# Lecture Notes: A Nanobody Against an Antitoxin Domain, Residue by Residue

The target was a toxin-binding domain-containing protein of the antitoxin Xre/MbcA/ParS-like family, from Pseudoalteromonas. Target sequence: MSNSTFQLDFLYIVTNGKLSKYSSPLEEINYVEKGVNTEVLEAISKLLKWELGLVANIIGVKKSSLLRKSTKLLNKKVSENAIEITKLSEFGLNYFGNIDNWNHWLNTPNLNFEGQPPLRVIDKIRGRELIRGVIHRLKYGYTA

The binder was a nanobody, a single antibody domain of 112 residues that meets its target largely through three loops, CDR1 to CDR3. Starting binder sequence: EVQLVESGGGLVQAGGSLRLSCVASGIISENNFMAWYRQPPGNERDWVATIHGDVTFYADSVKGRFTVSRDNAKNTLYLQMNSLEPEDTATYYCWDNDNKIWGQGTLVTVSS

Residues were numbered sequentially along each chain, not by an antibody scheme. The structures and the binding outcomes discussed here were all computed, and only experiments could confirm them.

The site on the target combined helices with a flexible-looking N-terminal stretch. Its greasy part included the target's Leu8, Phe10, Ile13, Leu47, Leu93 and Ile99. Around this lay polar and charged groups: the target's Lys46, Lys49, Asp100 and Asn16. In the starting model, the binder's Phe33 (CDR1) sat among the target's leucines, Phe57 (CDR2) lay along the helix carrying Lys46 and Leu47, and Asn97 (CDR3) hydrogen-bonded to the backbone of the target's Leu8. The binder's framework contributed too, with Trp47 against the target's Tyr12 and Ile13, and Tyr37 against Phe6 and Leu8.

In each variant, substitutions were made to the working design, meaning the best design so far.

## 1. Tyr58Gly and Lys100Asn

This variant changed one residue in CDR2 and one in CDR3. The binder's Tyr58 only grazed the target's Asn16, and its Lys100 made similarly light contact with the target's Phe6, Gln7 and Asn94.

On the matter of Tyr58Gly with Lys100Asn, predicted binding suffered badly, and the working design stayed as it was. The model gave no reliable placement for the variant, so there were no new contacts to read. Glycine removes a whole aromatic side chain and makes a loop more flexible, which may have contributed, but the pair was not separated.

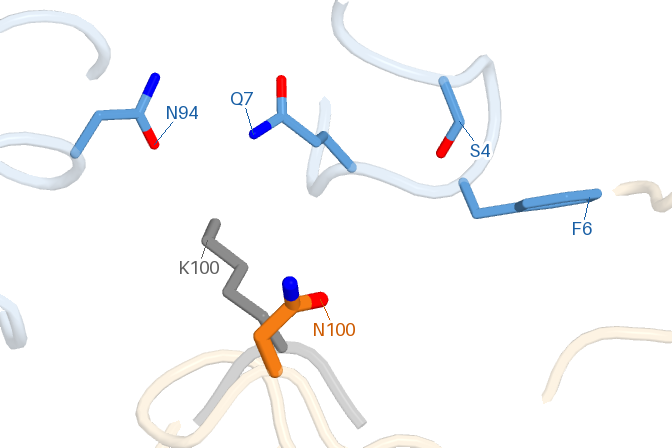
Close-up of Lys100Asn near the target's Ser4, Phe6, Gln7 and Asn94, with the old side chain in gray, the new one in orange and the target's residues in blue. Each close-up shows one of several predicted models, with close polar atoms joined by dashes; the text goes by what most predictions agree on, which may be fewer bonds.

## 2. Val55Glu, Phe57Leu and Tyr58Lys

All three substitutions fell in CDR2. The binder's Val55 rested against the target's Lys46, Phe57 covered the target's Ile13, Ala43, Lys46 and Leu47, and Tyr58 just reached Asn16.

Variant Val55Glu, Phe57Leu, Tyr58Lys on the binder; predicted affinity increased greatly relative to the running best, and all three substitutions were carried forward. Glu55 stayed beside the target's Lys46, and Leu57 kept all of the old contacts except Ile13. Lys58 had no steady partner. Elsewhere, the binder's Asp46 gained a hydrogen bond to the target's Tyr12, and Asp60 gained one from its backbone to Asn16, while Phe33 lost Phe10 and Asn97 lost its bond to Leu8. One plausible contribution was charge: an acid suits a neighboring lysine better than valine does. The three effects cannot be told apart.

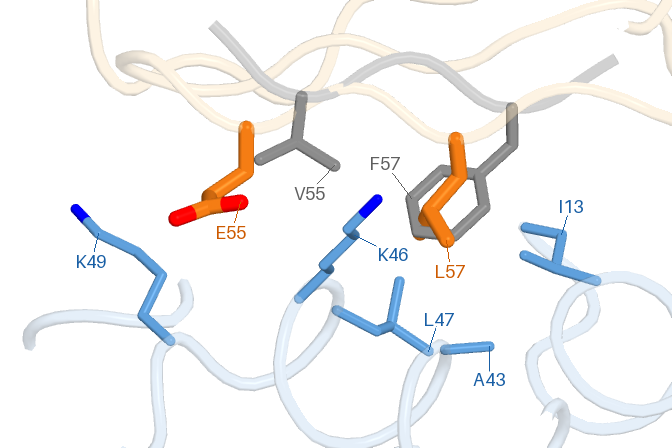
Close-up of Phe57Leu and Val55Glu beside the target's Ile13, Ala43, Lys46, Leu47 and Lys49.

## 3. Phe33Met and His52Arg

The binder's Phe33, in CDR1, lay against the target's Leu8, Leu47 and Ile99. His52, in CDR2, sat against Lys49 and Ile99.

Taken together, Phe33Met and His52Arg may well bind the target more tightly than the running best, by prediction; the gain was plain, and both were kept. Met33 held Leu8 and Leu47 and exchanged Ile99 for Phe10. The side chain of Arg52 hydrogen-bonded to the backbone of the target's Lys46, though it also lay near the like charge of Lys49. Asn97 recovered its bond to the backbone of Leu8, and the backbone of Lys58 now bonded to Asn16. The likely reason is that arginine offered hydrogen bonding while methionine stayed greasy, but the shares are unknown.

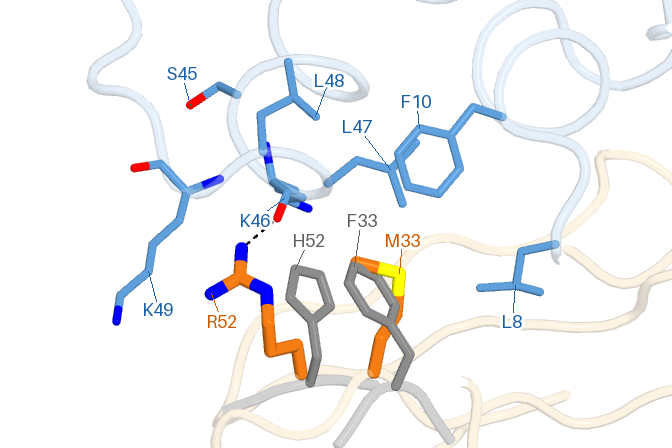
Close-up of His52Arg and Phe33Met with the target's Leu8, Phe10, Ser45, Lys46, Leu47, Leu48 and Lys49.

## 4. Asn97His

This single substitution was in CDR3. The side chain of the binder's Asn97 hydrogen-bonded to the backbone of the target's Leu8 and also lay against that residue.

On the matter of Asn97His, predicted binding suffered severely, and asparagine stayed. The variant could not be placed with confidence, so its contacts are unknown. Histidine is bulkier than asparagine, and it may not have fitted where the smaller amide did.

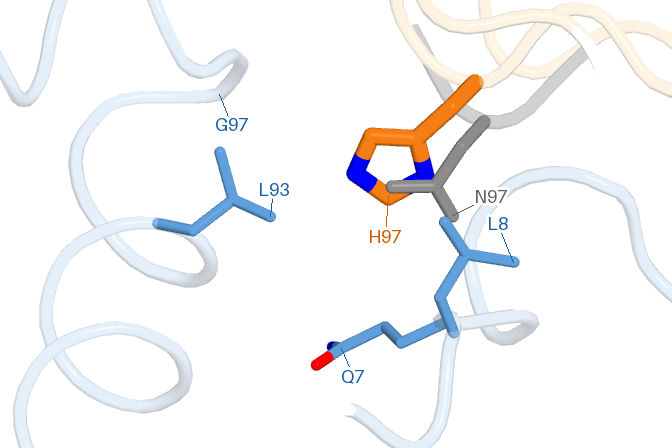
Close-up of Asn97His near the target's Gln7, Leu8, Leu93 and Gly97.

## 5. Lys58Leu

The binder's Lys58, in CDR2, hydrogen-bonded to the target's Asn16, but through its backbone rather than its side chain.

Variant Lys58Leu on the binder; affinity was predicted to be about matched to the running best, and the working design kept its lysine. Leu58 made the same backbone bond to Asn16. A contact made by the backbone can survive a change of side chain, which probably explains the near-equal result.

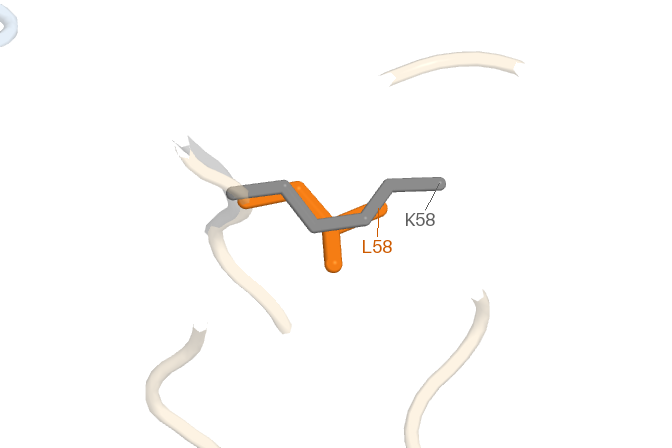
Close-up of Lys58Leu, with no target residue close enough to be drawn.

## 6. Asn31Arg and Lys58Arg

The binder's Asn31, in CDR1, hovered near the target's Lys49 and Asp100 with only slight contact. Lys58 still made its backbone bond to Asn16.

Taken together, Asn31Arg and Lys58Arg may well bind the target far less tightly than the running best, by prediction, and neither was adopted. The binder shifted in the model. Neither arginine found a steady partner, the bond to Asn16 was gone, and Met33 lost Phe10. Arg31 brought a positive charge into the neighborhood of the target's Lys49, and repulsion there may have helped to move the pose, although the pair was never split.

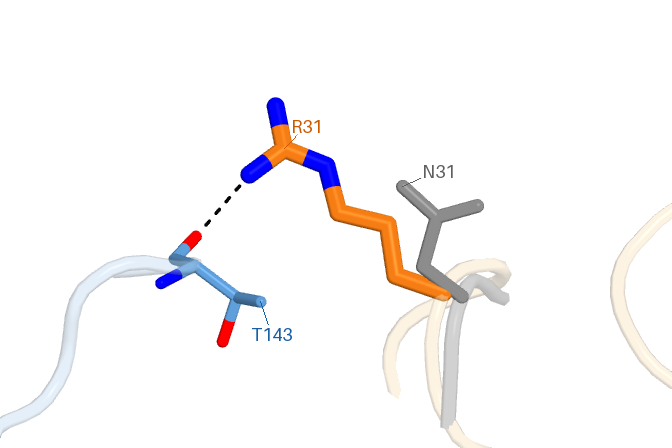
Close-up of Asn31Arg with the target's Thr143, the old binder laid onto the new pose.

## 7. Thr56Asn

The binder's Thr56, in CDR2, hydrogen-bonded through its backbone to the target's Lys46.

On the matter of Thr56Asn, predicted binding was essentially unaffected, and threonine remained. Asn56 only brushed Lys46, and the backbone bond was no longer seen. That bond therefore seems to have carried little weight in the prediction.

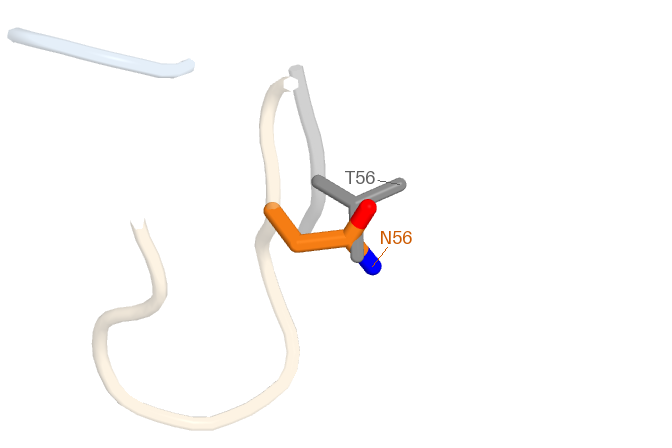
Close-up of Thr56Asn, with no target residue close enough to be drawn.

## 8. Thr50Gln

The binder's Thr50 lay in CDR2, facing the greasy part of the site, where it made only light contact with the target's Ile13.

Variant Thr50Gln on the binder; predicted affinity decreased sharply relative to the running best, and threonine stayed. No trustworthy pose came out of the model. Glutamine carries a polar amide, and burying it near leucine and isoleucine side chains is probably costly.

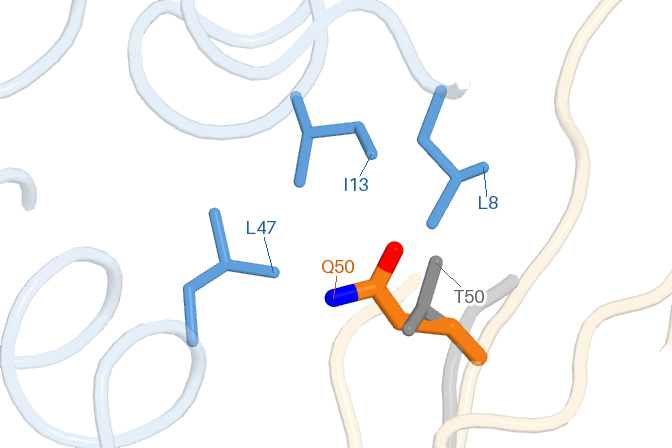
Close-up of Thr50Gln near the target's Leu8, Ile13 and Leu47, the variant laid onto the earlier design's pose.

## 9. Ala35Glu

The binder's Ala35, in CDR1, was a small side chain just reaching the target's Leu8.

Taken alone, the Ala35Glu variant may well bind the target far less tightly than the running best, by prediction, and alanine was retained. Again the model settled on no dependable placement. Glutamate is both larger and charged, a poor match for a small, greasy spot, and this likely counted against it.

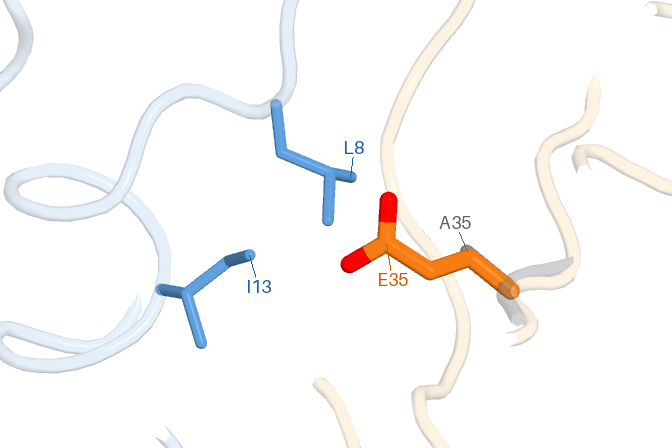
Close-up of Ala35Glu near the target's Leu8 and Ile13, the variant laid onto the earlier design's pose.

## 10. Leu57Val, Lys58Tyr and Asn97Leu

This variant touched CDR2 twice and CDR3 once. The binder's Leu57 covered the target's Ala43, Lys46 and Leu47, Lys58 made its backbone bond to Asn16, and Asn97 held the backbone of Leu8.

On the matter of this triple change, predicted binding suffered heavily, and none of it was kept. The pose was too uncertain to yield contacts. Leucine at position 97 has no polar group with which to replace asparagine's hydrogen bond, which may be part of the cause, but the variant does not isolate it.

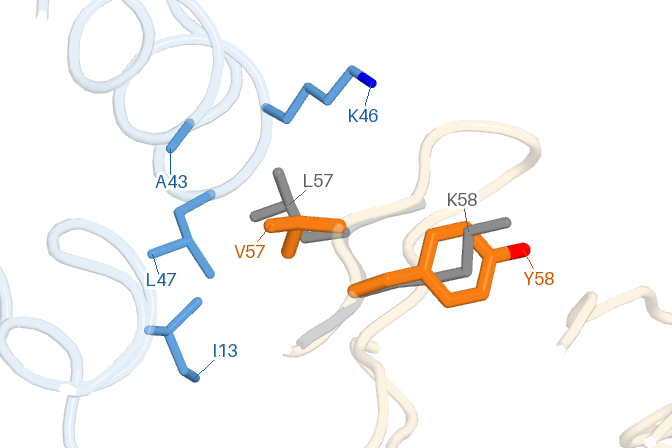
Close-up of Leu57Val and Lys58Tyr near the target's Ile13, Ala43, Lys46 and Leu47, the variant laid onto the earlier design's pose.

## 11. Thr50Phe

Position 50 was varied again, this time with an aromatic side chain. The binder's Thr50 was still in light contact with the target's Ile13 and little else.

Variant Thr50Phe on the binder; predicted affinity increased plainly relative to the running best, and Phe50 entered the working design. It lay against the target's Leu8 and Leu47. Asn31 now hydrogen-bonded to Lys49, and Arg52 added a bond to the backbone of Leu47, while Leu57 gave up its contact with Leu47. A large greasy ring suits a greasy surface, the probable reason for the gain.

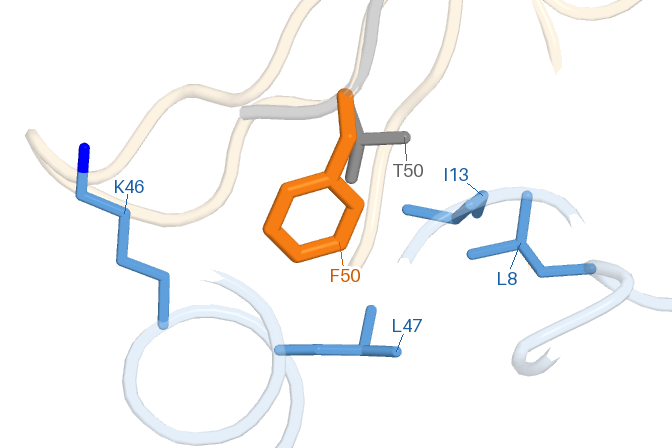
Close-up of Thr50Phe with the target's Leu8, Ile13, Lys46 and Leu47.

## 12. Asn31Thr, Arg52Thr and Leu57Ile

The binder's Asn31 hydrogen-bonded to the target's Lys49. Arg52 bonded to the backbone of Lys46 and Leu47 and lay along Lys49, while Leu57 covered Ala43 and Lys46.

Taken together, these three substitutions may well bind the target about as tightly as the running best, by prediction, and the working design did not change. Thr31 bonded to Asp100 instead, and Thr52 barely reached Lys46. Ile57 added Ile13 to its contacts, and Met33 added Ile99. New greasy contacts may have offset the loss of arginine's bonds.

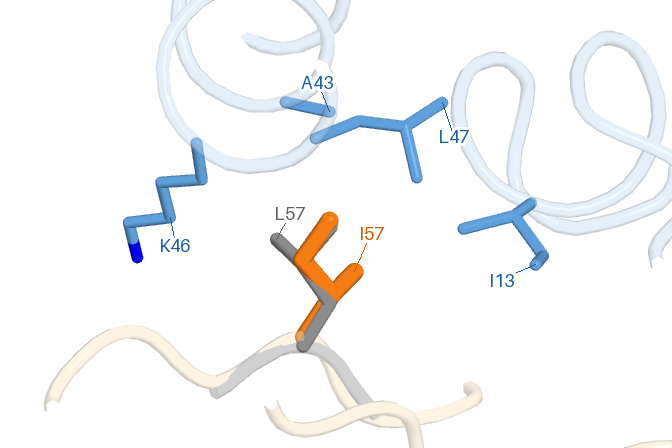
Close-up of Leu57Ile with the target's Ile13, Ala43, Lys46 and Leu47.

## 13. Asn99Gly

The binder's Asn99, in CDR3, had no steady contact with the target.

On the matter of Asn99Gly, predicted binding was about the same, and asparagine stayed. Gly99 touched nothing either, so there was little interaction to lose.

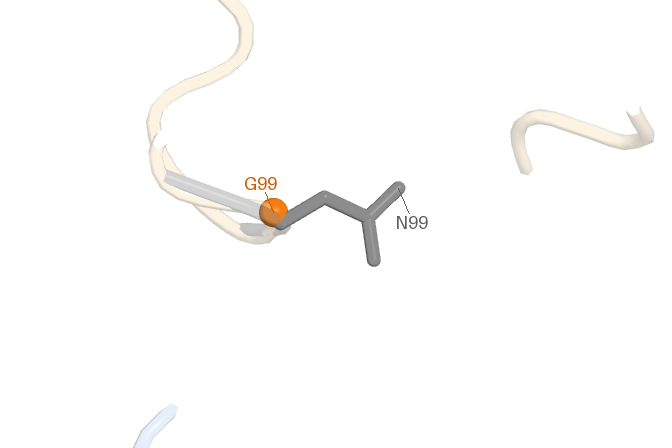
Close-up of Asn99Gly, with no target residue close enough to be drawn.

## 14. Lys100Gln

The binder's Lys100, in CDR3, met the target's Ser4 through a hydrogen bond between the two backbones.

Variant Lys100Gln on the binder; affinity was predicted to be roughly matched to the running best, and lysine was left in place. The side chain of Gln100 hydrogen-bonded to the backbone of Phe6, while the bond to Ser4 disappeared. One polar contact seems to have stood in for another.

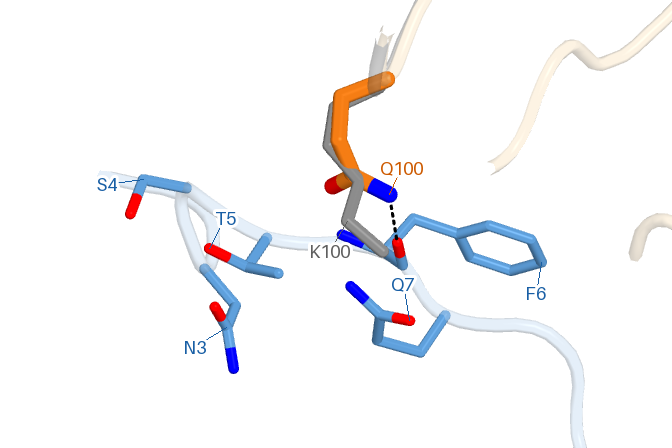
Close-up of Lys100Gln with the target's Asn3, Ser4, Thr5, Phe6 and Gln7.

## 15. Arg52Val, Glu55Val and Asn97Gln

The binder's Arg52 held the backbone of the target's Lys46 and Leu47, Glu55 sat beside Lys46, and Asn97 bonded to the backbone of Leu8.

Taken together, these substitutions may well bind the target far less tightly than the running best, by prediction, and all were dropped. Yet many contacts persisted. Val52 still touched Lys49, Val55 still touched Lys46, and Gln97 kept the bond to Leu8 and reached Leu93. Arginine's bonds were lost, as was the backbone bond from Thr56. Removing the acid beside Lys46 may have hurt, but the contacts do not fully explain so large a drop.

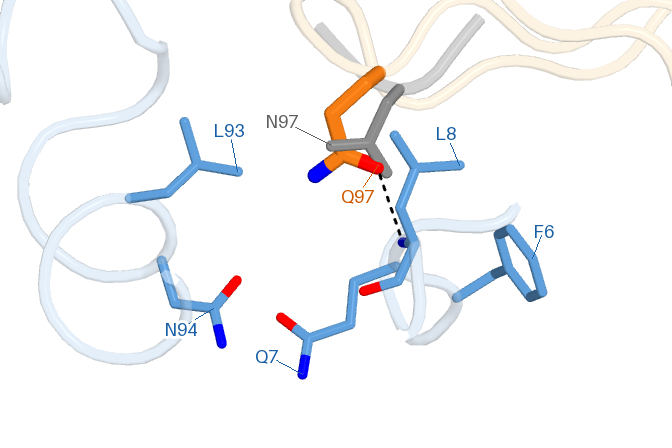
Close-up of Asn97Gln with the target's Phe6, Gln7, Leu8, Leu93 and Asn94.

## 16. Asn99Asp

Position 99 was varied again. The binder's Asn99 still had no steady partner on the target.

On the matter of Asn99Asp, predicted binding was again nearly unchanged, and asparagine stayed. Asp99 also remained without a contact, so the added negative charge apparently had little nearby to act on.

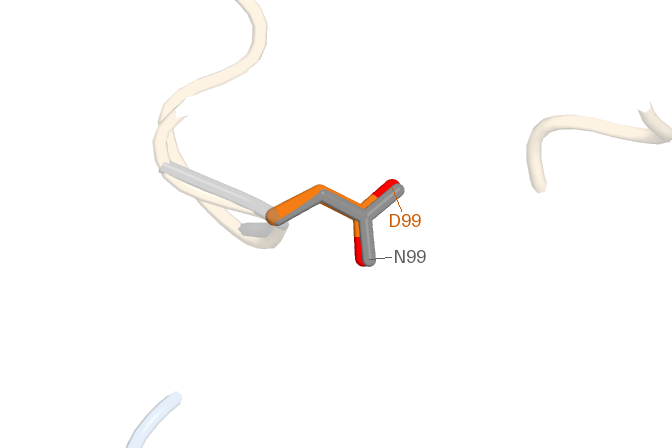
Close-up of Asn99Asp, with no target residue close enough to be drawn.

## 17. Asn31Asp and Glu55Asp

The binder's Asn31 hydrogen-bonded to the target's Lys49, and Glu55 lay beside Lys46.

Variant Asn31Asp, Glu55Asp on the binder; affinity was predicted to be about matched to the running best, and neither substitution was adopted. Asp31 formed a salt bridge with Lys49 but came close to the like charge of Asp100. Asp55 stayed against Lys46. Attraction and repulsion at position 31 may have largely cancelled.

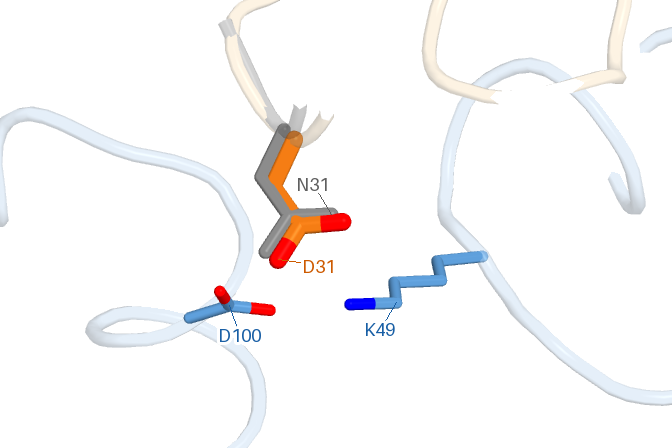
Close-up of Asn31Asp with the target's Lys49 and Asp100.

## 18. Ala35Thr and Asp98Pro

The binder's Ala35 lightly touched the target's Leu8, and Asp98, in CDR3, lightly touched Asn98.

Taken together, Ala35Thr and Asp98Pro may well bind the target far less tightly than the running best, by prediction, and the working design stood. No confident placement emerged. Proline restricts the backbone and could have disturbed the CDR3 loop, but threonine's extra bulk at position 35 is an equally open explanation.

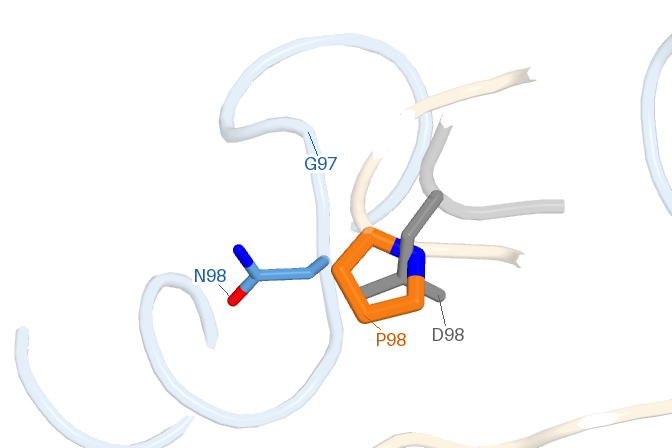
Close-up of Asp98Pro near the target's Gly97 and Asn98.

## The final design

The best design overall was the one reached with Thr50Phe. It differed from the start by Phe33Met, Thr50Phe, His52Arg, Val55Glu, Phe57Leu and Tyr58Lys, and was predicted to bind far better. Final binder sequence: EVQLVESGGGLVQAGGSLRLSCVASGIISENNMMAWYRQPPGNERDWVAFIRGDETLKADSVKGRFTVSRDNAKNTLYLQMNSLEPEDTATYYCWDNDNKIWGQGTLVTVSS

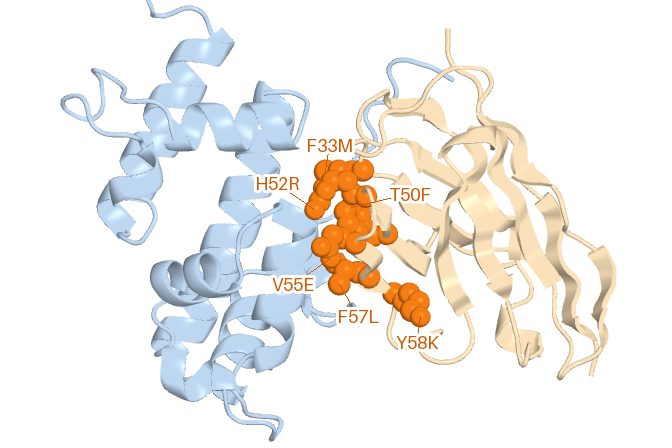
The whole final complex, with the target in pale blue, the binder in pale orange and the side chains that differ from the start as orange spheres.

## What this target wants from a binder

The predictions favored a greasy center. Position 50 gave the clearest lesson: phenylalanine against the target's Leu8 and Leu47 was favored, while glutamine was strongly disfavored. Position 33 suited a greasy residue, with methionine preferred over phenylalanine only in company with Arg52. At position 57, leucine served well and isoleucine was tolerated in a combination. Position 35 appeared to need something small and uncharged: glutamate alone was heavily disfavored, and threonine appeared only in a poor pair.

Around that center, polarity mattered. Asparagine at position 97, bonded to the backbone of the target's Leu8, was best left alone. Histidine there was strongly disfavored by itself, and leucine and glutamine both appeared in losing combinations. An acid at position 55 beside Lys46 looked sensible, with aspartate tolerated as well as glutamate, though never tested alone. Arg52 made useful-looking bonds, yet threonine was tolerated there in a combination. Near Lys49 and Asp100, position 31 accepted asparagine, and threonine or aspartate in combinations, while arginine came with a shifted pose and a poor prediction.

Other positions were more forgiving. Single changes at 56, 58, 99 and 100 made little predicted difference, although other replacements at 58 and 100 did appear in losing combinations. The binder's Tyr37, Asp46, Trp47, Asp60, Trp95 and Trp102 also lined the final interface, but they were never varied, so their importance remains an inference from contacts alone.